# Nanobody design against an XRE family transcriptional regulator

Target, an XRE family transcriptional regulator: MKTLDSKASAILTAIRSIFGLSEAELADLFNVQRTSVIGWREHGIPQSRQASVERVHDLALALQREVISSRIPEIVRTSDAWLDDRTILQTIRNEGAEAVYAYLHRLFAYGG

Starting nanobody, numbered sequentially along the chain: EVQLVESGGGLVQAGGSLRLSCVASGIGANLDYSAWYRQPPGNERDWVATIAGEDIDYADSVKGRFTVSRDNAKNTLYLQMNSLEPEDTATYYCWDILRDIWGQGTLVTVSS

Predicted structure:
């Protein structure tokens, strides 16, 4: 029987649930494979990655404040010219969550 | 302070075989959750294989040709590469998934 690191498992599950991701998509978001995430759920997120995972989680929560939760999976998969014709998920993967915050500010500052 | 050192790379003819090693050292070093990646010249780092406890997974491009194994007594991860193709030419890196630590890489060149 495999045990889980409760903090790592909870934050990874929250990100996956909010963005509507499969386990493979969650792993791809952090440039790793599904089996690597299994290790993180069981033993914790490496210290060097904890800040980036927390920033992605904060981004997911920021989206929940701005839009209906059922729309978030579509929103994070829609490409936009402001993101160089990439999606939010692709931008997180390639550049990190910080690259997305300016886009969200533009998207919601005058529309909401 | 865990360190990873890859070895076993070199020049080999297409159709040949090589076995790469990754030795983990330092307090608490183990490779129960580890991976092989490779970086072809001028390209991004690509996933090759992962060991996550008893789970092993491979990239489609290497399935049936490459085998990972682990010797816990020696803290060594192996990559057995058979039926090598020129497209397998790359610097091969091992990765400690739980500590997010990379080795320096070992170059494999497959000539036709």
């Amino acid at each position: 029987m495999k045990t889980l690191d409760s903090k790592a498992s909870a934050i990874l599950t929250a990100i996956r649930s909010i963005f509507g991701l499969s386990e493979a998509e969650l792993a791809d978001l952090f440039n790793v494979q599904r089996t690597s995430v299994i290790g993180w759920r069981e033993h914790g997120i490496p210290q060097s990655r904890q800040a980036s995972v927390e920033r992605v989680h904060d981004l997911a929560l920021a989206l929940q404040r701005e839009v209906i939760s059922s729309r978030i999976p579509e929103i994070v998969r829609t490409s936009d010219a402001w993101l160089d014709d990439r999606t939010i998920l692709q931008t997180i993967r390639n550049e990190g969550a910080e690259a997305v915050y300016a886009y969200l500010h533009r998207l919601f500052a005058y529309g909401g | 302070e865990v360190q990873l050192v890859e070895s076993g790379g070199g020049l080999v003819q297409a159709g040949g075989s090589l076995r790469l090693s990754c030795v983990a050292s330092g307090i608490g070093a183990n490779l129960d959750y580890s991976a092989w990646y490779r970086q072809p010249p001028g390209n991004e780092r690509d996933w090759v294989a992962t060991i996550a406890g008893e789970d092993i997974d491979y990239a489609d491009s290497v399935k049936g040709r490459f085998t990972v194994s682990r010797d816990n007594a020696k803290n060594t991860l192996y990559l057995q590469m058979n039926s090598l193709e020129p497209e397998d030419t790359a610097t091969y890196y091992c990765w400690d998934i739980l500590r997010d630590i990379w080795g320096q890489g070992t170059l494999v060149t497959v000539s036709s």

All structures and outcomes described here are computed predictions that have not been verified by measurement.

## The CDR2 and CDR3 loops

Relative to the starting sequence, the Asp57Gln mutant is predicted to bind far worse. Binder Asp57, in CDR2, only grazes target Arg34 and Thr35, yet with glutamine the model finds no reliable placement for the nanobody. Such light contact does not explain the loss, although a negative charge near the arginine may matter.

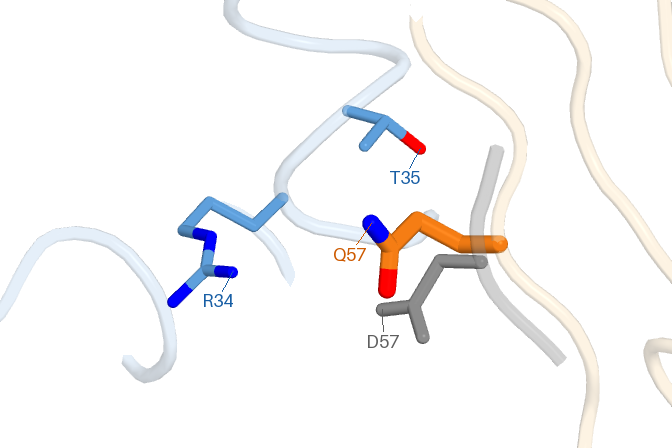
Asp57Gln beside target Arg34 and Thr35, with the old side chain in gray, the new one in orange and target residues in blue. In every panel, a dashed line is a polar contact in that particular model; the text counts only contacts that most of the models share.

Ala52Thr, also in CDR2, is a large predicted loss for binding. The binder's alanine rests against target Thr35, whereas the mutant has no convincing bound arrangement. A larger, branched side chain may not fit so close to the target helix.

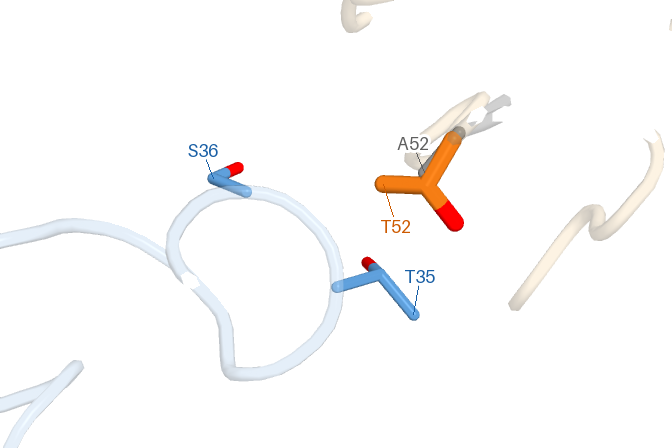
Ala52Thr overlaid on the parent pose, with target Thr35 and Ser36.

The modelled interface after Glu54Lys/Leu98Glu/Asp100Ser is much less stable. Binder Glu54, in CDR2, has no lasting contact with the target. In CDR3, Leu98 lies against target Gly39 and His43, while Asp100 sits on target Pro46 and Arg49, hydrogen bonds to Ser48 and forms a salt bridge with Arg49. The mutant cannot be placed reliably; the CDR3 changes are the likelier causes, but their effects are not separated here.

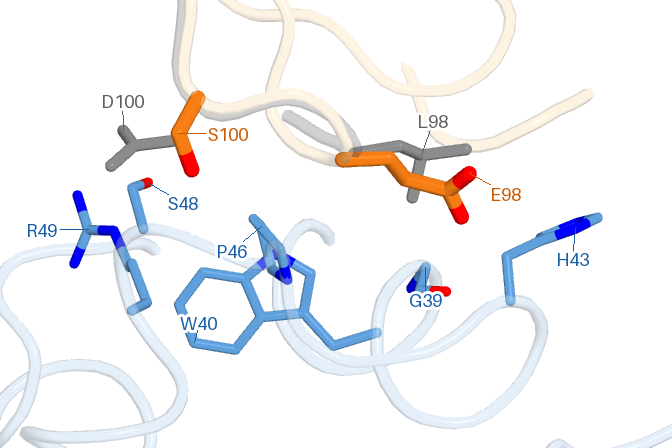
Leu98Glu and Asp100Ser overlaid on the parent pose, with target Gly39, His43, Ser48 and Arg49.

Following Leu98Lys, the target is expected to be bound far more weakly than by the parent sequence. The leucine covers target Gly39 and His43, and lysine leaves the binding mode uncertain. Glycine exposes the backbone of the helix, a surface that a nonpolar side chain probably covers better than a charged one.

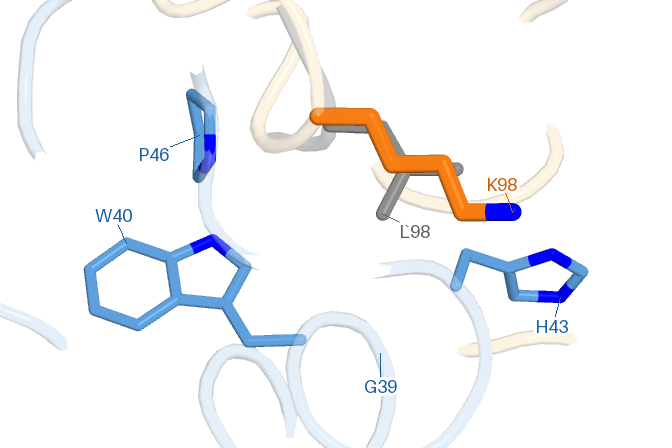
Leu98Lys overlaid on the parent pose, with target Gly39 and His43.

The Ala52Gly mutant is predicted to engage the target more strongly than the parent sequence does. Without its methyl group, binder position 52 only brushes target Thr35, and Tyr33 of the binder's CDR1 now packs against that threonine. Removing the side chain may let the neighbouring residues settle closer to the helix. Gly52 is carried forward in the new parent sequence.

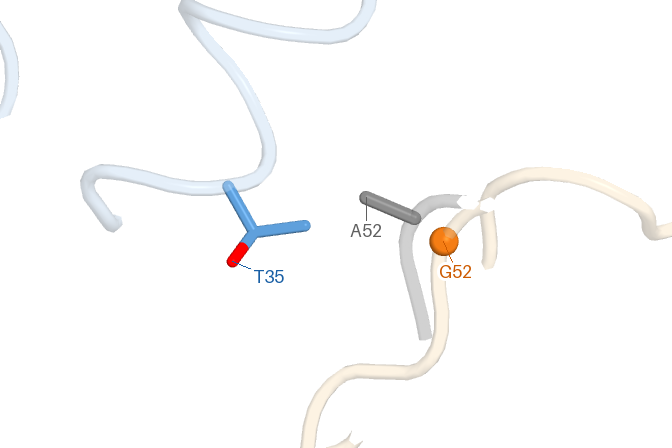
Ala52Gly beside target Thr35.

## Around target Thr35 and His43

Compared with this parent, Asp57Leu is expected to bind far worse. In the Gly52 background, binder Asp57 forms a salt bridge with target Arg34 and a hydrogen bond with Thr35. A leucine side chain can make neither, and no dependable complex emerges. Together with the glutamine result, this suggests that the position needs its carboxylate.

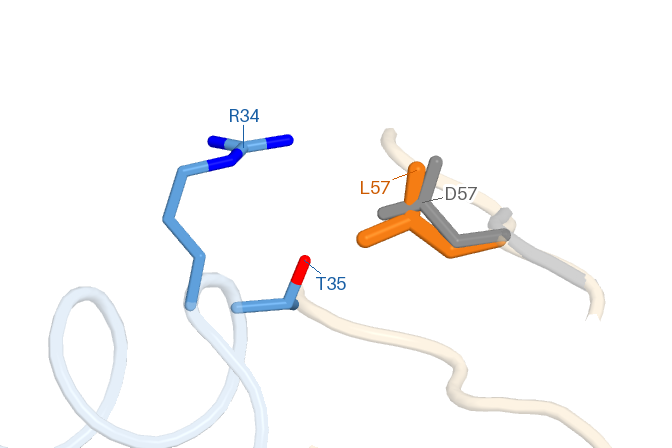
Asp57Leu overlaid on the parent pose, with target Arg34 and Thr35.

Leu98Thr amounts to a major setback for predicted binding. The parent's leucine spans target Gly39 and His43, but the threonine mutant has no well-defined position on the target. Threonine is uncharged, so avoiding charge is apparently not enough: the site seems to need leucine's reach and nonpolar surface.

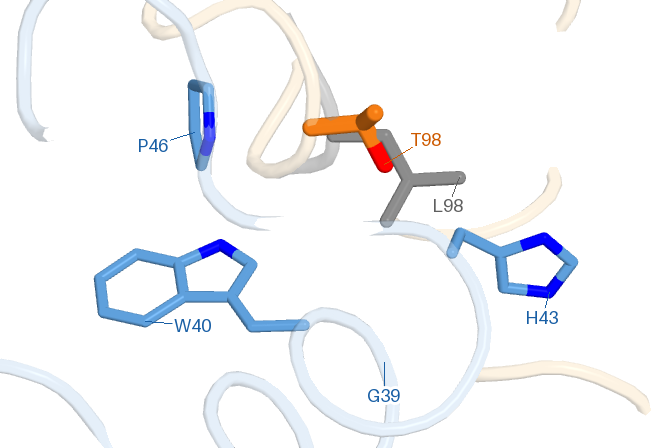
Leu98Thr overlaid on the parent pose, with target Gly39 and His43.

After Tyr33Trp, the modelled interface is much more stable. The binder's tyrosine packs against target Thr35, Gly39 and His43 and hydrogen bonds to Glu42. Tryptophan keeps that packing, extends it to Ile38 and Glu42, and hydrogen bonds to His43 instead. The broader indole ring probably covers this face of the helix more completely while still offering a polar group. Trp33 joins the parent sequence.

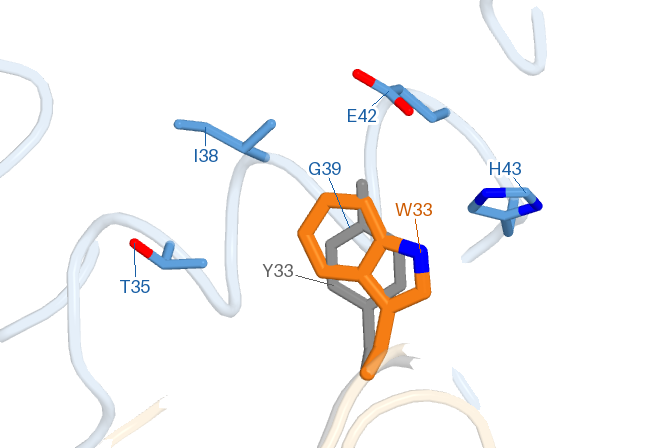
Tyr33Trp against target Thr35, Ile38, Gly39, Glu42 and His43.

## CDR3 and its surroundings

With Ile97Val, the target is expected to be bound about as well as by the parent sequence. Both binder residues pack against target Ser36 and make a backbone hydrogen bond with Trp40, so isoleucine's extra carbon seems dispensable. Binder Asp57 picks up a salt bridge with target Arg34 in this model, without a clear benefit. The parent keeps Ile97.

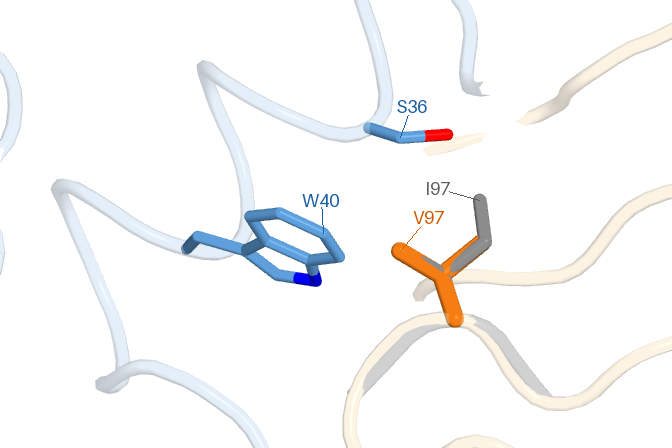
Ile97Val beside target Ser36 and Trp40.

The Asp100Gln mutant is predicted to hold the target far less strongly than the parent does. Binder Asp100 nestles against target Pro46, hydrogen bonds to Ser48 and pairs with the positive charge of Arg49. Glutamine is longer and neutral, so it cannot form that salt bridge, which may be why the nanobody no longer docks convincingly.

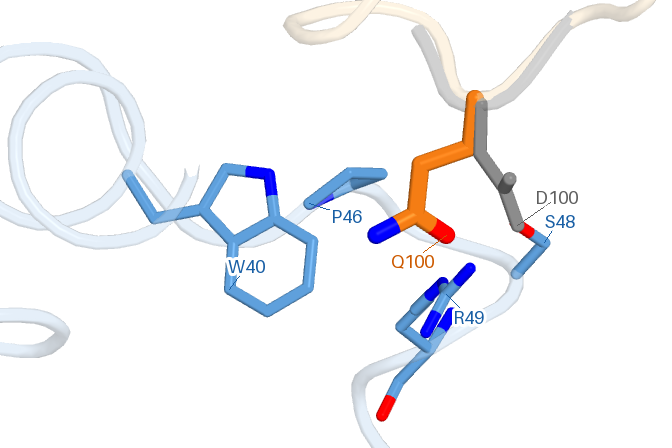
Asp100Gln overlaid on the parent pose, with target Pro46, Ser48 and Arg49.

Relative to the parent sequence, Asp55Glu/Ile97Val/Arg99Leu is predicted to bind better. In CDR2, binder Asp55 has no persistent target contact, whereas the longer glutamate reaches target Thr35 and hydrogen bonds to it. Val97 retains the contacts with target Ser36 and Trp40, and Leu99, like the arginine before it, only skims target Pro46 and Ser48.

Since Ile97Val alone makes little difference, the gain may come from the new hydrogen bond, from removing a positive charge near target Arg49, or from the combination. No mutant distinguishes these possibilities. All three substitutions enter the parent sequence.

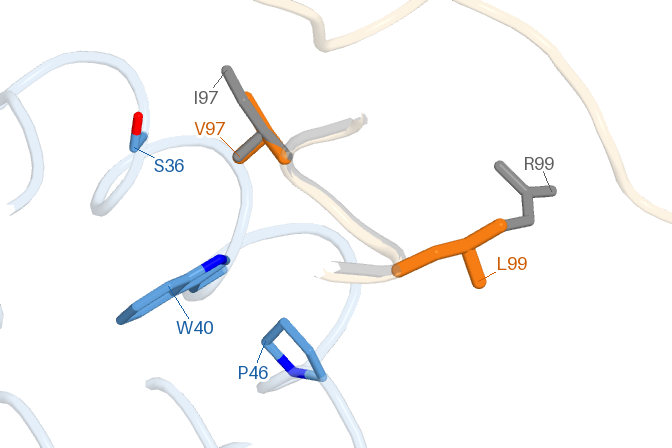
Ile97Val and Arg99Leu with target Ser36, Trp40 and Pro46.

Val97Asp is a heavy loss for binding in the prediction. The binder's valine sits against target Ser36 with its backbone bonded to Trp40, while the aspartate mutant has no trustworthy bound structure. Aspartate has the same backbone, so the likely problem is the cost of burying a charge where nonpolar valine and isoleucine both fit.

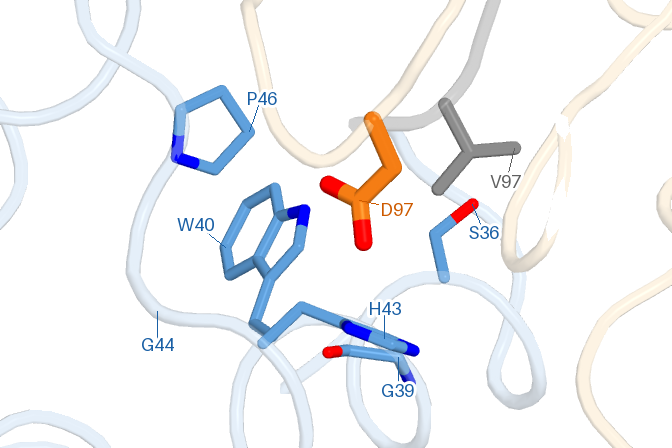
Val97Asp among target Ser36, Gly39, Trp40 and His43.

## CDR2 against target Thr35

The interface after Thr50Gly is predicted to be less stable. Binder Thr50 packs against target Thr35, and glycine makes no sustained contact. Binder Glu55 now leans on Thr35, but Trp33 loses its packing there and Asp57 loses its hydrogen bond. Thr50 therefore seems to help organize the residues around the target threonine, and it stays in the parent.

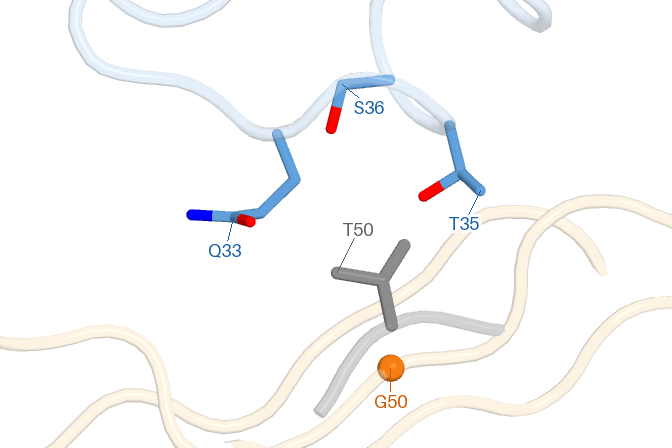
Thr50Gly near target Gln33, Thr35 and Ser36.

Following Gly52Met, the target is expected to be bound much less well than by the parent. Methionine packs against target Thr35, which glycine hardly reaches, and binder Thr50 gains a hydrogen bond to the same residue. However, binder Trp33 loses its packing on target Thr35 and Glu42, and Asp57 no longer hydrogen bonds to Thr35. Bulk at position 52 appears to displace more valuable contacts, consistent with glycine being favored over alanine, and alanine over threonine.

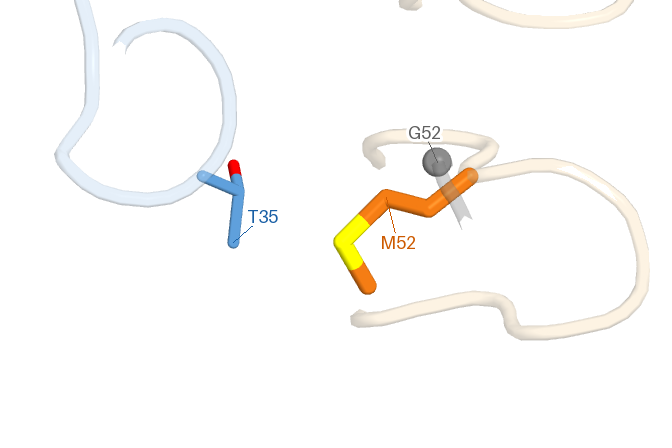
Gly52Met beside target Thr35.

## CDR1 and CDR3

The Asp100Thr mutant is predicted to engage the target far more weakly than the parent does. The aspartate's contacts with target Pro46, Ser48 and Arg49 give way to an unresolved binding mode. Threonine can form hydrogen bonds, but its hydroxyl is probably a poor replacement for a carboxylate facing an arginine.

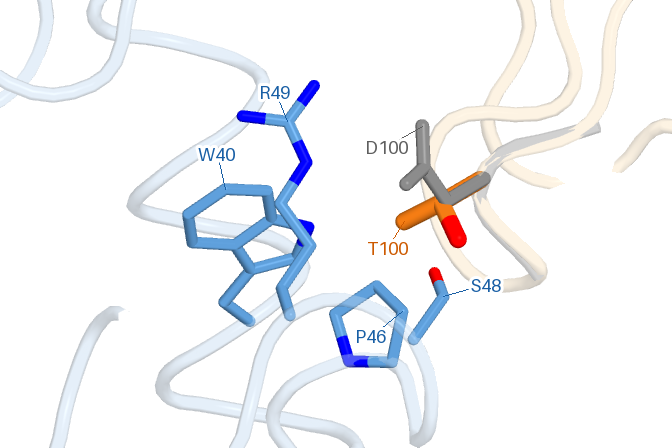
Asp100Thr overlaid on the parent pose, with target Pro46, Ser48 and Arg49.

Set against the parent sequence, Trp33Tyr/Leu98Glu/Asp100Ser is expected to bind far worse. The mutant gives up the broad ring lying along target Thr35 to His43, puts a charge where leucine covers Gly39 and His43, and removes the acidic partner of target Arg49. No credible complex results. Tyrosine supports a bound structure in earlier designs, so it is unlikely to be the whole cause, but the individual contributions are unknown.

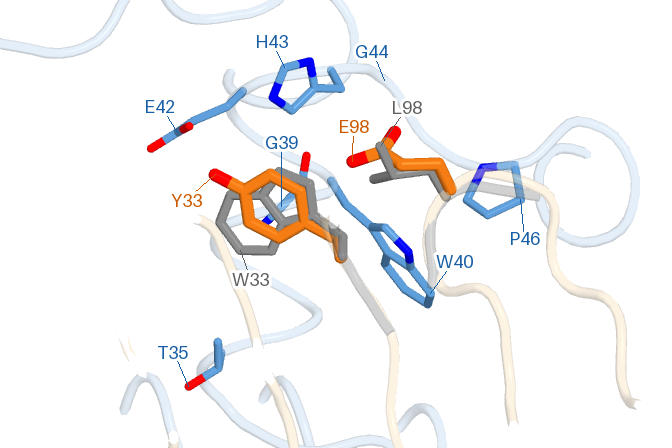
Trp33Tyr and Leu98Glu overlaid on the parent pose, with target Thr35, Gly39, Glu42 and His43.

Asp100Asn represents a severe drop in predicted binding. Asparagine is almost the same size and shape as aspartate and could in principle still hydrogen bond to target Ser48, yet the model cannot settle on a position for the mutant. This is the clearest indication that the negative charge, paired with target Arg49, is what the site requires.

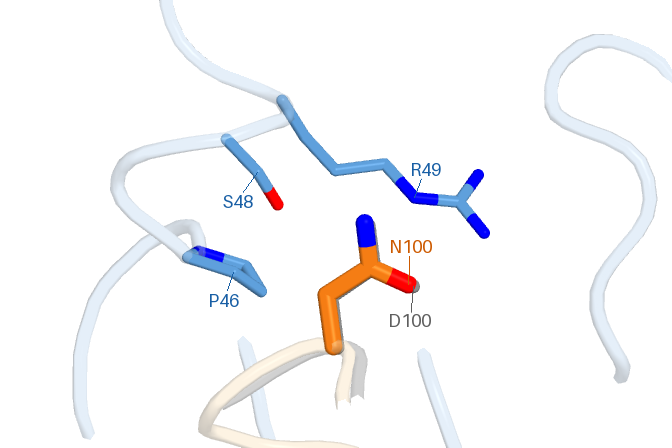
Asp100Asn overlaid on the parent pose, with target Pro46, Ser48 and Arg49.

After Trp33Leu, the computed interface is far less stable. The binder's tryptophan lies across target Thr35, Ile38, Gly39, Glu42 and His43, and with leucine the placement becomes unreliable. Leucine is hydrophobic but lacks both the flat surface and the hydrogen-bonding group of tyrosine or tryptophan, and either deficit could matter.

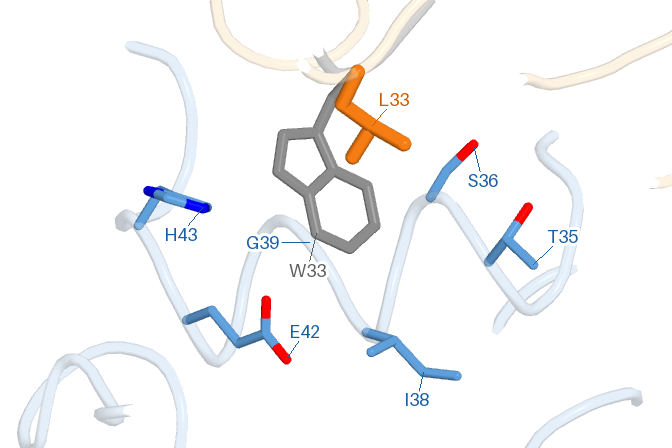
Trp33Leu with target Thr35, Ile38, Gly39, Glu42 and His43.

With Trp33Thr/Trp95Asn/Asp100Tyr, the target is expected to be bound far worse than by the parent. Small polar residues replace binder Trp33, which covers the target helix, and Trp95 in CDR3, which packs against target Val32 and Ser36. Tyrosine also removes the charge opposite target Arg49. The model gives no firm bound arrangement, and because positions 33 and 100 are already sensitive, this says little about Trp95 itself.

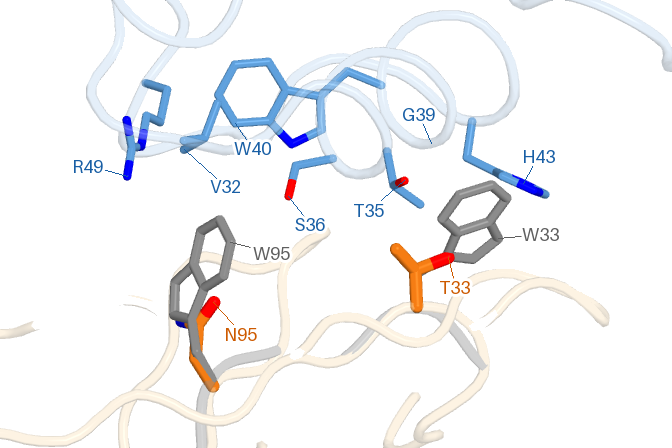
Trp33Thr and Trp95Asn overlaid on the parent pose, with target Val32, Thr35, Ser36, Gly39 and His43.

## The resulting nanobody

The best design overall is Tyr33Trp/Ala52Gly/Asp55Glu/Ile97Val/Arg99Leu. It is predicted to bind far better than the starting nanobody, and its interface is modelled with confidence.

Final sequence: EVQLVESGGGLVQAGGSLRLSCVASGIGANLDWSAWYRQPPGNERDWVATIGGEEIDYADSVKGRFTVSRDNAKNTLYLQMNSLEPEDTATYYCWDVLLDIWGQGTLVTVSS

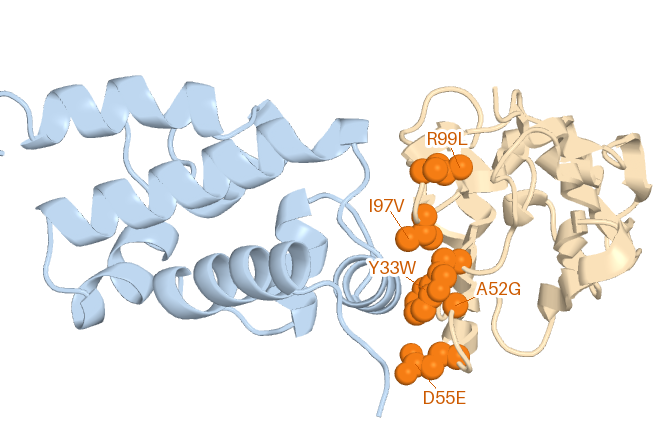
The final complex, with the target in pale blue, the binder in pale orange and side chains that differ from the start as orange spheres.

## What the target wants from a binder

The predictions favor close coverage of the target helix from Thr35 to His43. Binder position 33 needs a large aromatic side chain, with tryptophan preferred to tyrosine. Leucine suits position 98, over target Gly39 and His43, and either valine or isoleucine suits position 97, beside Ser36 and Trp40. Binder Trp95 packs on target Val32 and Ser36, and framework Trp47 on Gln33, although neither is tested alone.

Around target Thr35, the models favor threonine at binder position 50, glycine at 52 and aspartate at 57, which can also reach target Arg34. Glu55 adds a hydrogen bond to Thr35, but its benefit is seen only in combination. Opposite target Ser48 and Arg49, binder position 100 calls for aspartate, and even asparagine is predicted to be a poor substitute.

The changes to avoid, on these predictions, are neutralizing binder Asp57 or Asp100, adding bulk at 52, removing the side chain at 50, giving up the aromatic ring at 33, and putting charged or small polar residues at 97 or 98.